An isoleucine on a helix near the end of the chain sits in the middle of this binding site, with phenylalanine, methionine and leucine nearby and charged side chains at the edge. The target is a bacterial DUF7768 domain-containing protein, and its partner is a helical minibinder of 85 residues. All structures and binding effects here are computed estimates that experiments would have to confirm.

Target sequence: MKKKTVFIAHPIKGDVQDNAKKVLEICKRIHTRNIIPIAPYLVSIQYLDDEIREDRELGIEANLEAFHRKYIDELWLFGDRISPGMEQEVLLAFKFNIPVIPKTDETKRDFIKFMLDNNQAE

Starting binder: MSAAERRRKLMREAFKPVRKVLRELFKVGERVKAAGEYSEEDLKELEKIKKEFPEAIKEASKFGNEPQVRFYKQLFELIVEEYLQ

The two are predicted to dock like this:
């Protein structure tokens, strides 16, 4: 079986520590010999301050670089909504023909609405 | 207008009917999920959508964007799963 790299998308802003813990638990649950989860933002939030504009821009750029490098095979959506940061990831996935798979009822509904309303899909 | 811009515009136009049919499907899906059942009108609309969607996809695919076609087919399936199952 071919291994696949899966970008784990989840809301982070708000309660950053709780959300990061949820992402780590998701990663532990899905990580197998054939599925490699990635969440670059989990690294950058350890040393970049999101309240400083330059740090926030660096973190966003670093997080999205994995899409530009064509390292990602699938984008999986978790959490109770699609946040603005997750919207950027979805749009990049669409641009690069990366399958987007909502994993919660809430993200499934938000994904449908976002893609039907988004002018980039027009 | 550059050639690249003209091509992007043609692609957007080609998929416009696909997006329209998907919005119709979504409206029916929301209505059915809220009611918890299908009306006779819902079933008639769904039969129409079942015919329109493959036709819209066929016309859009003439512009050779297979990944976009696969994406919109996935979106159709997600709407059915979430709202009509």
């Amino acid at each position: 079986m071919k291994k696949k790299t899966v970008f784990i998308a989840h809301p982070i802003k708000g309660d950053v520590q709780d959300n990061a813990k949820k992402v780590l638990e998701i990663c532990k649950r899905i990580h197998t010999r054939n599925i490699i989860p990635i969440a670059p933002y989990l690294v950058s939030i350890q040393y970049l301050d999101d309240e400083i504009r330059e740090d926030r821009e660096l973190g966003i750029e670093a997080n999205l670089e994995a899409f530009h490098r064509k390292y990602i095979d699938e984008l999986w959506l978790f959490g109770d909504r699609i946040s603005p940061g997750m919207e950027q990831e979805v749009l990049l996935a669409f641009k690069f023909n990366i399958p987007v798979i909502p994993k919660t009822d809430e993200t499934k509904r938000d994904f449908i609405k976002f893609m039907l309303d988004n002018n980039q899909a027009e | 207008m550059s050639a690249a811009e003209r091509r992007r515009k043609l692609m957007r136009e080609a998929f416009k009917p696909v997006r329209k049919v998907l919005r119709e499907l979504f409206k029916v899906g929301e209505r059915v999920k809220a009611a918890g059942e299908y009306s006779e009108e819902d079933l008639k609309e769904l039969e129409k959508i079942k015919k329109e969607f493959p036709e819209a996809i066929k016309e859009a695919s003439k512009f050779g964007n297979e990944p976009q076609v696969r994406f919109y087919k996935q979106l159709f399936e997600l709407i059915v799963e979430e709202y009509l199952q």

In the starting model, helices 1 and 3 of the binder meet around that isoleucine, Ile112. Every residue numbered above 85 below belongs to the target, and all others belong to the binder. Each mutant is built on the best design so far and compared with it.

## Mutant 1: p.Gln74Lys

Gln74, on helix 3, hydrogen-bonds to the backbone of the target's Val100. The predicted binding change for p.Gln74Lys is a decrease, so glutamine stays. Lysine finds no steady contact, and the binder's Glu82 switches its salt bridge from Arg109 to Lys108. An amide probably matches this stretch of strand backbone better than a long, flexible amine does.

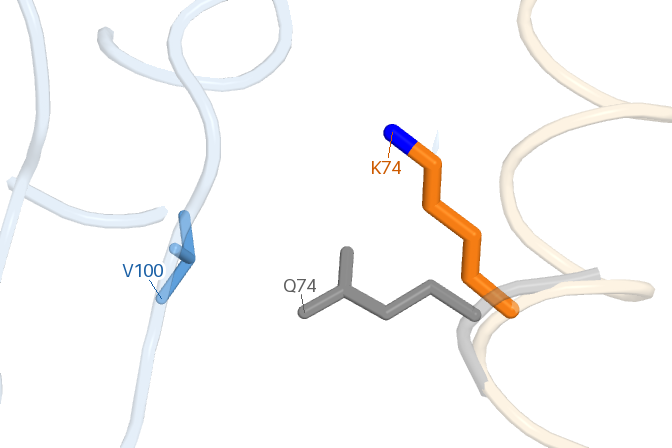
The p.Gln74Lys mutation, with the old side chain in gray, the new one in orange and the target's Val100 in blue. Here and below, any dashes link polar atoms that lie close in one sampled model; a bond that most other predictions lack is treated as absent in the text.

## Mutant 2: p.Tyr72Met

Tyr72, also on helix 3, only grazes the target's Phe94 and Ala121. For predicted binding, p.Tyr72Met is neutral, and it is not kept. Methionine brushes Met115, while the binder's Phe71 loses its packing there. Trading one marginal contact for another apparently matters little.

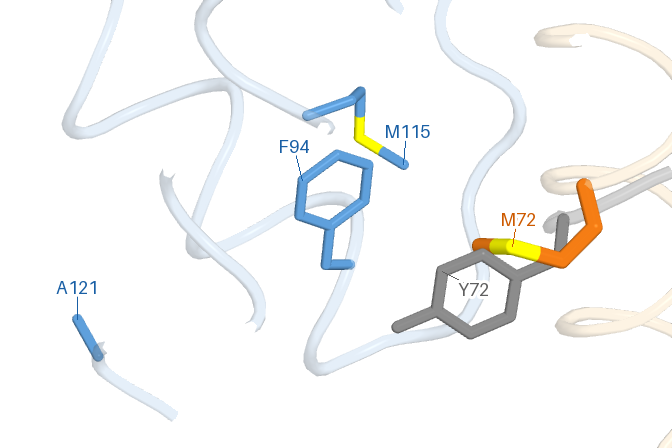
The p.Tyr72Met mutation with target residues Phe94, Met115 and Ala121.

## Mutant 3: p.Arg19Tyr

On helix 1, Arg19 rests against the target's Glu122. Modelling p.Arg19Tyr gives parity with the best design so far, which stays in place. Tyrosine leans on Ala121 instead. Both partners lie at the very end of the target chain, where contacts may be worth little.

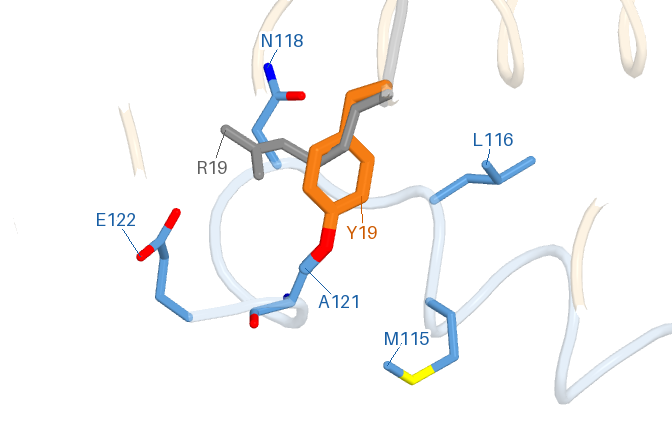
The p.Arg19Tyr mutation with target residues including Asn118, Ala121 and Glu122.

## Mutant 4: p.Ile79Trp

Ile79, on helix 3, sits directly against the target's Ile112. If p.Ile79Trp is applied, binding is expected to drop sharply, so isoleucine stays. The mutant cannot be placed on the target with confidence, leaving no new contacts to interpret. The large indole ring likely overfills a space suited to isoleucine.

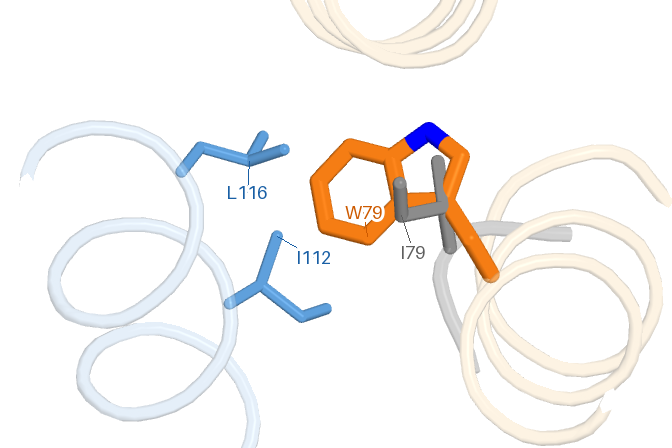
The p.Ile79Trp mutant laid onto the earlier design's pose, with the target's Ile112 and Leu116.

## Mutant 5: p.Glu81Thr and p.Glu82Asp

Near the end of helix 3, Glu81 skims the target's Lys108. Glu82 packs against Arg109 and forms a salt bridge with it, but also lies close to the negatively charged Asp105. With p.Glu81Thr and p.Glu82Asp together, predicted binding is weaker than that of the best design so far, and both are dropped.

Thr81 has no lasting contact, and Asp82 hardly reaches Lys108. The binder's Glu30 picks up a salt bridge with Arg109, but Gln74 loses its bond to Val100. The shorter side chains may support this end of the helix less well, though their effects cannot be separated.

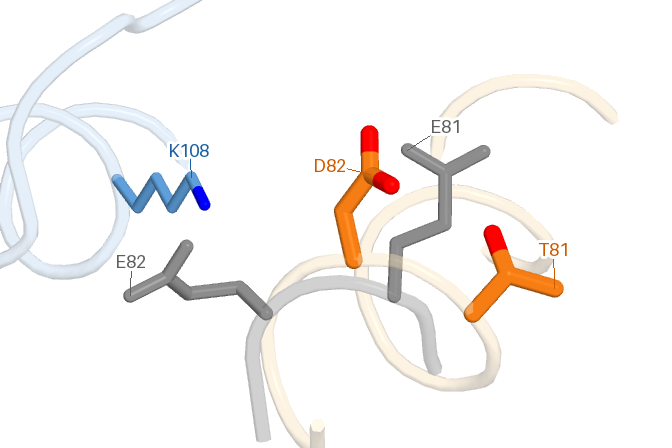
The p.Glu81Thr and p.Glu82Asp mutations with the target's Lys108, the old binder laid onto the new pose.

## Mutant 6: p.Leu78Gln

Leu78, on helix 3, nestles against the target's Phe111 and Ile112. In the model, p.Leu78Gln seems strongly unfavorable to binding, and it is set aside. No reliable bound arrangement emerges. Glutamine is close to leucine in size, so the likely trouble is a polar amide facing hydrophobic side chains.

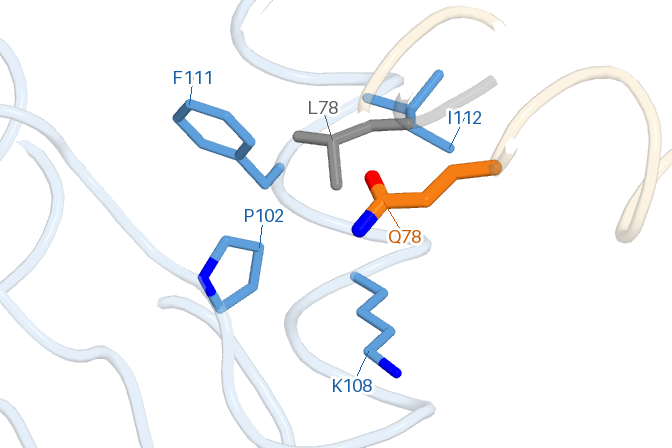
The p.Leu78Gln mutation with target residues Pro102, Lys108, Phe111 and Ile112.

## Mutant 7: p.Tyr72Leu

This mutation removes the ring of Tyr72, which lightly touches the target's Phe94 and Ala121. The computed binding change for p.Tyr72Leu is essentially none, and tyrosine remains. Leucine makes no consistent contact, suggesting that this position contributes little in the current design.

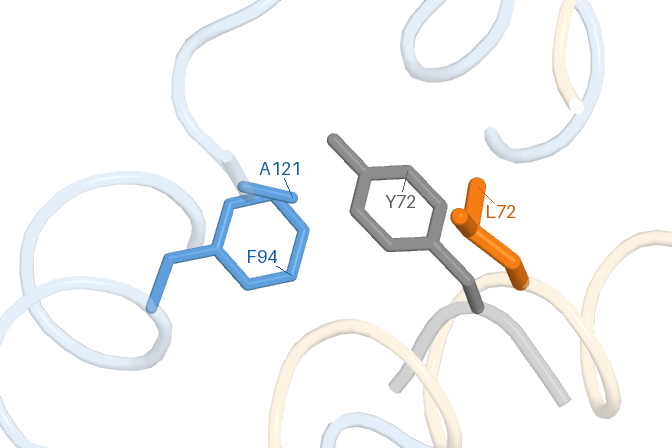
The p.Tyr72Leu mutation with the target's Phe94 and Ala121.

## Mutant 8: p.Phe26Tyr

Phe26, on helix 1, lies across the target's Ile112, Lys113 and Leu116. For binding, p.Phe26Tyr is predicted to be neutral, so it is not adopted. Tyrosine keeps Ile112 and Leu116 but gives up Lys113. The ring presumably does much the same hydrophobic job with or without a hydroxyl.

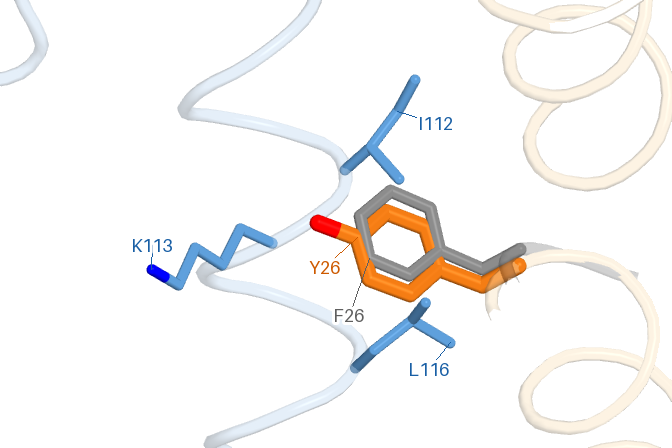
The p.Phe26Tyr mutation with the target's Ile112, Lys113 and Leu116.

## Mutant 9: p.Phe26Asp and p.Tyr72Met

Here Phe26, which covers Ile112, Lys113 and Leu116, changes along with Tyr72, which grazes Phe94 and Ala121. If p.Phe26Asp and p.Tyr72Met are applied, predicted binding goes down, and neither is kept.

Asp26 holds only Leu116, Met72 has no stable partner, and the binder's Tyr83 comes off Ile112. Because p.Tyr72Met alone is neutral, aspartate is the likelier cause: it puts a small, charged group beside a hydrophobic surface.

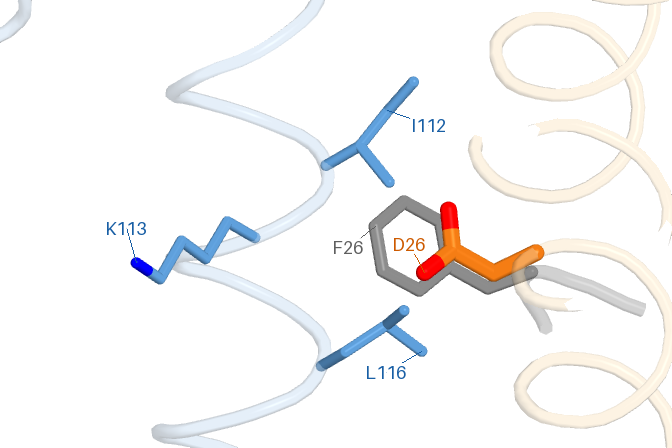
The p.Phe26Asp mutation with target residues Ile112, Lys113 and Leu116.

## Mutant 10: p.Ile79Phe

An aromatic ring now replaces Ile79 where it meets the target's Ile112. Placed in the best design so far, p.Ile79Phe appears highly unfavorable to predicted binding and is discarded. The model offers no trustworthy placement. Together with the tryptophan result, this suggests that being hydrophobic is not enough here, and that shape matters too.

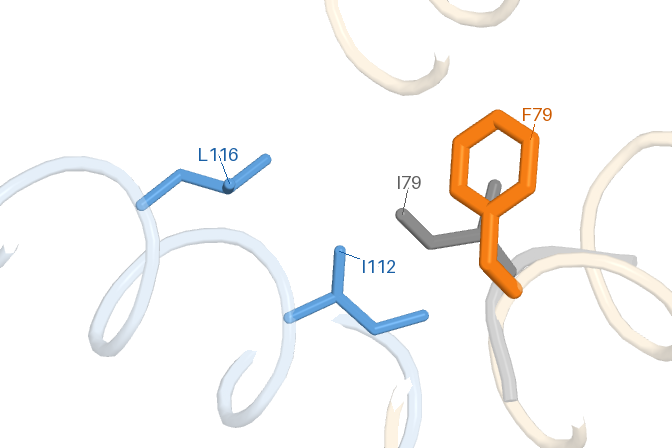
The p.Ile79Phe mutation with the target's Ile112 and Leu116.

## Mutant 11: p.Leu22Tyr and p.Ile79Glu

Leu22, on helix 1, just reaches the target's Leu116, while Ile79 presses on Ile112. The mutant carrying p.Leu22Tyr and p.Ile79Glu has far weaker computed binding than the best design so far, and is left behind. Its position on the target is uncertain. Burying a carboxylate against Ile112 is a plausible cause, but the bulkier Tyr22 may contribute.

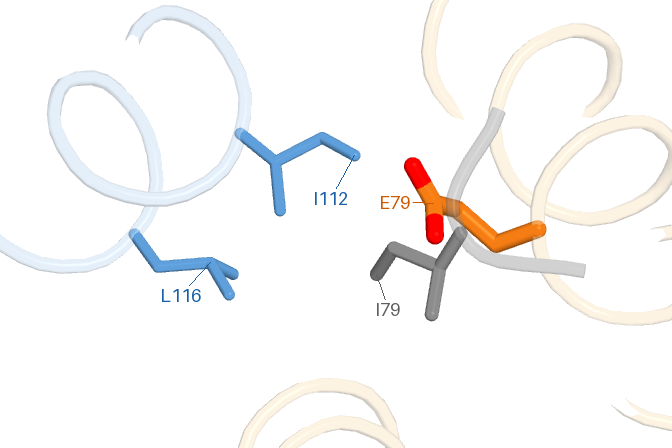
The p.Ile79Glu mutation with the target's Ile112 and Leu116, the mutant laid onto the earlier design's pose.

## Mutant 12: p.Leu78Gly

Glycine removes the side chain that Leu78 sets against the target's Phe111 and Ile112. The predicted change for p.Leu78Gly is a large decrease in binding, so leucine stays. There is no dependable model of the complex. Glycine probably leaves a gap at the interface, and its flexibility may also loosen the helix.

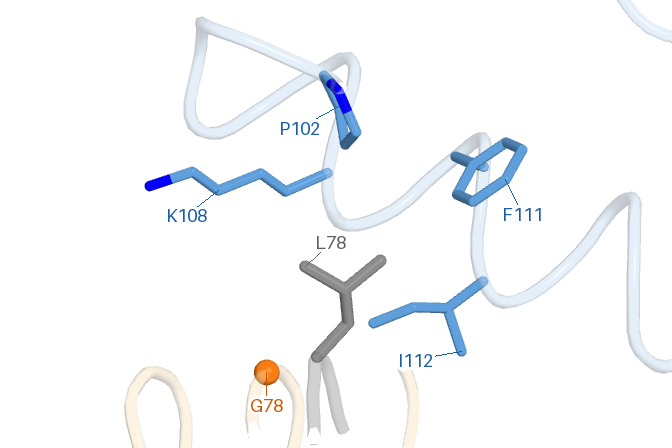
The p.Leu78Gly mutation with the target's Pro102, Lys108, Phe111 and Ile112.

## Mutant 13: p.Leu78Arg

A long, positive side chain takes the place of Leu78 beside Phe111 and Ile112. For modelled binding, p.Leu78Arg is severely detrimental, and it is not retained.

The binder shifts, and arginine makes only glancing contact with Pro102 and Phe111. Helix 1 gains packing on Leu116, but Pro67 leaves the target's Asn97 and Gln74 loses its bond to Val100. The charge likely suits neither the hydrophobic patch nor the nearby Lys108.

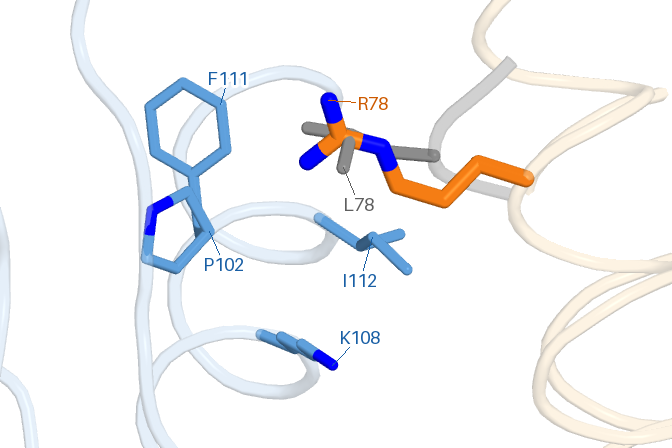
The p.Leu78Arg mutation with target residues Pro102, Lys108, Phe111 and Ile112.

## Mutant 14: p.Leu78Val

Valine preserves the hydrophobic character that Leu78 presents to Phe111 and Ile112. With p.Leu78Val applied, binding is predicted to fall steeply, and leucine again stays. The binder settles into no convincing position. Valine is shorter and branches closer to the backbone, so it may not reach the surface that leucine covers.

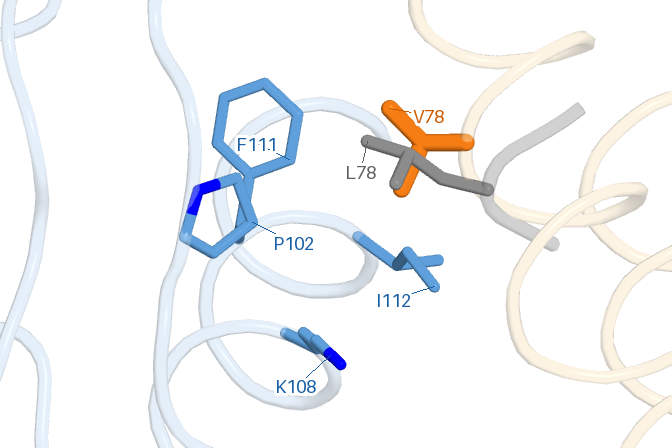
The p.Leu78Val mutation with the target's Pro102, Lys108, Phe111 and Ile112.

## Mutant 15: p.Glu82Val

Glu82 has mixed surroundings, with a salt bridge to the target's Arg109 and a like charge nearby in Asp105. Predicted binding of p.Glu82Val is far stronger, and this mutant becomes the best design so far.

Valine packs against Lys108 and Ile112. Removing the repulsion from Asp105 while adding nonpolar contact probably outweighs the lost salt bridge. That reading also fits the earlier aspartate, which keeps the negative charge while making little contact.

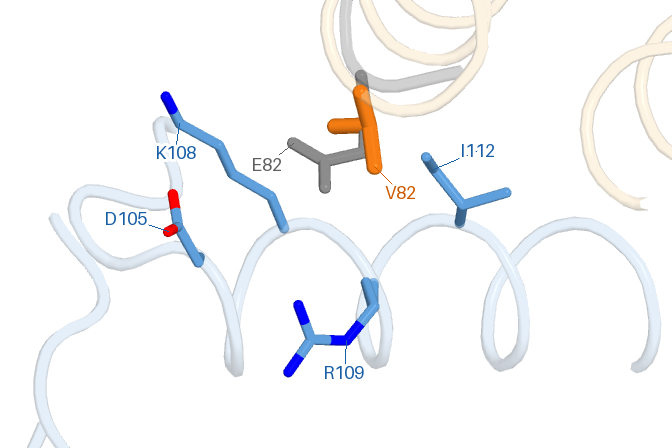
The p.Glu82Val mutation with target residues Asp105, Lys108, Arg109 and Ile112.

## Mutant 16: p.Phe26Leu and p.Leu75Val

With Val82 in place, Phe26 touches the target's Ile112, Lys113 and Leu116, and Leu75 on helix 3 touches Ile112 and Leu116. Together, p.Phe26Leu and p.Leu75Val seem favorable to computed binding, and both are carried forward.

Leu26 keeps only Ile112, while Val75 retains leucine's partners and adds Met115. Elsewhere, Leu22 gains packing on Leu116, Tyr72 on Met115 and Tyr83 on Arg109, although Val82 and Tyr83 leave Ile112. Smaller side chains may let the helices seat more comfortably, but neither mutation can be credited alone.

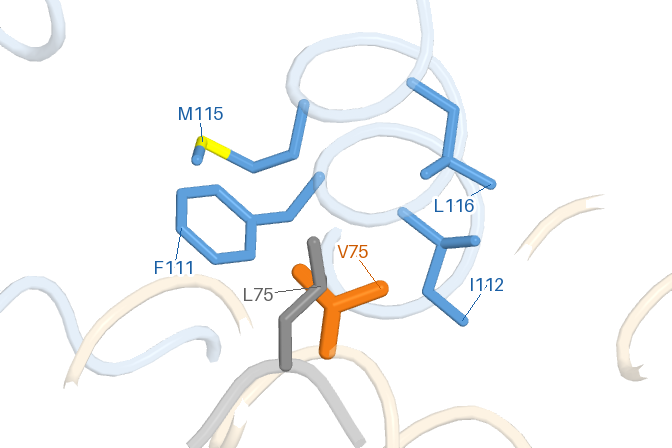
The p.Leu75Val mutation with the target's Phe111, Ile112, Met115 and Leu116.

## Mutant 17: p.Phe71Arg

In the updated design, Phe71 on helix 3 lies against the target's Phe94, Val100 and Met115. The predicted binding change for p.Phe71Arg is an increase, and arginine is kept.

Arg71 still packs against Phe94 and Met115, and adds a hydrogen bond to the Phe94 backbone. Tyr72 also gains a bond to the Met115 backbone, and Gln74 now leans on Phe111. Arginine likely works because its hydrocarbon stem preserves much of the packing while its tip donates a hydrogen bond, which phenylalanine cannot do.

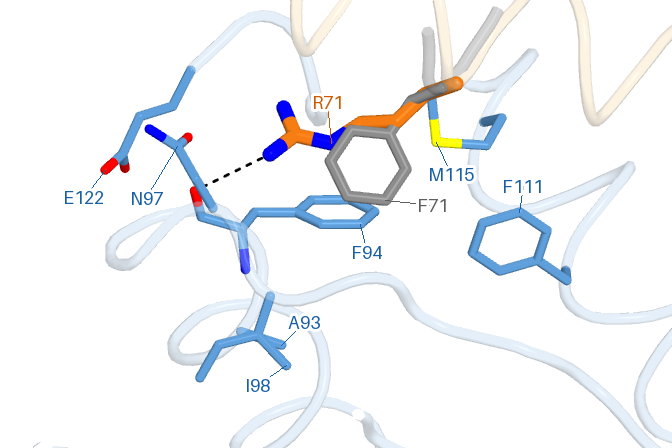
The p.Phe71Arg mutation with target residues including Phe94, Asn97, Phe111 and Met115.

## Mutant 18: p.Arg23Ile

Arg23, on helix 1, now rests on the target's Leu116 and hydrogen-bonds to its backbone and to Asn118. For predicted binding, p.Arg23Ile is neutral, so arginine stays. Isoleucine keeps the Leu116 packing without the hydrogen bonds, and the binder's Arg12 gains a salt bridge with Glu122. That bridge may compensate, or the lost bonds may be worth little.

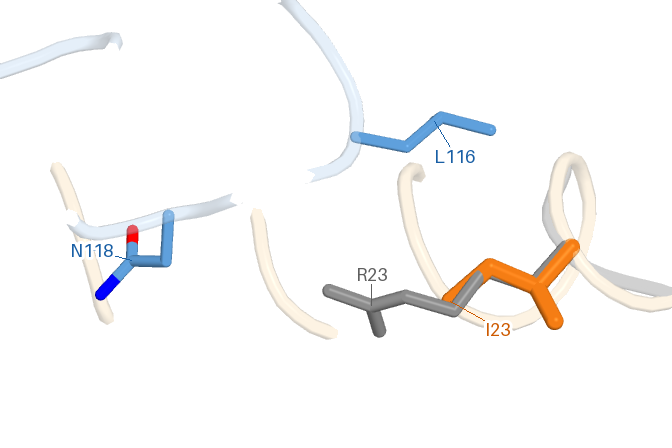
The p.Arg23Ile mutation with the target's Leu116 and Asn118.

## The resulting design

The best design overall is mutant 17, which combines p.Phe26Leu, p.Phe71Arg, p.Leu75Val and p.Glu82Val. It is predicted to bind far better than the starting binder, and its interface is modelled with confidence.

Final sequence: MSAAERRRKLMREAFKPVRKVLRELLKVGERVKAAGEYSEEDLKELEKIKKEFPEAIKEASKFGNEPQVRRYKQVFELIVEVYLQ

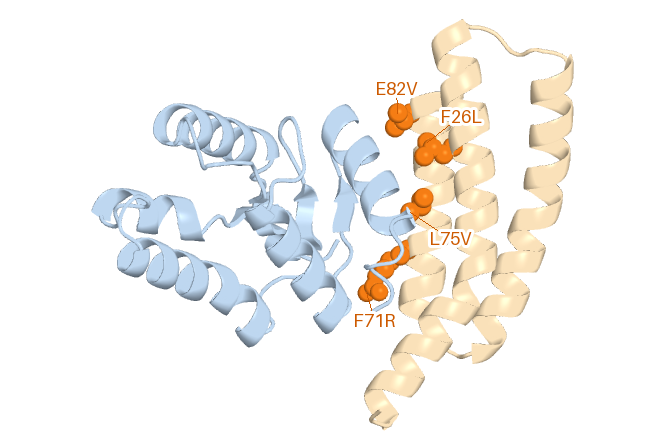
The whole final complex, with the target in pale blue, the binder in pale orange and side chains that differ from the start as orange spheres.

## What this target wants

The predictions favor closely fitted aliphatic side chains around the target's Phe111 and Ile112, supplied mainly by helix 3. Leu78 and Ile79 appear to anchor the interface, since every mutant that replaces either fares far worse. Beside them, Leu26 and Val75 are favored as a pair, and position 82 does better with a small nonpolar valine than with an acid.

Around that core, the models favor side chains that both pack and hydrogen-bond to the target's backbone, as Gln74 does near Val100 and Arg71 does at Phe94. Positions 19, 23 and 72 tolerate the substitutions tried, though Tyr72 is varied only before it acquires its hydrogen bonds.

The predictions argue against shorter, polar or charged residues at 78, aromatic rings at 79 and lysine at 74. They also disfavor negative charge at 82, near the target's Asp105, and probably at 26 and 79, where it would face Ile112.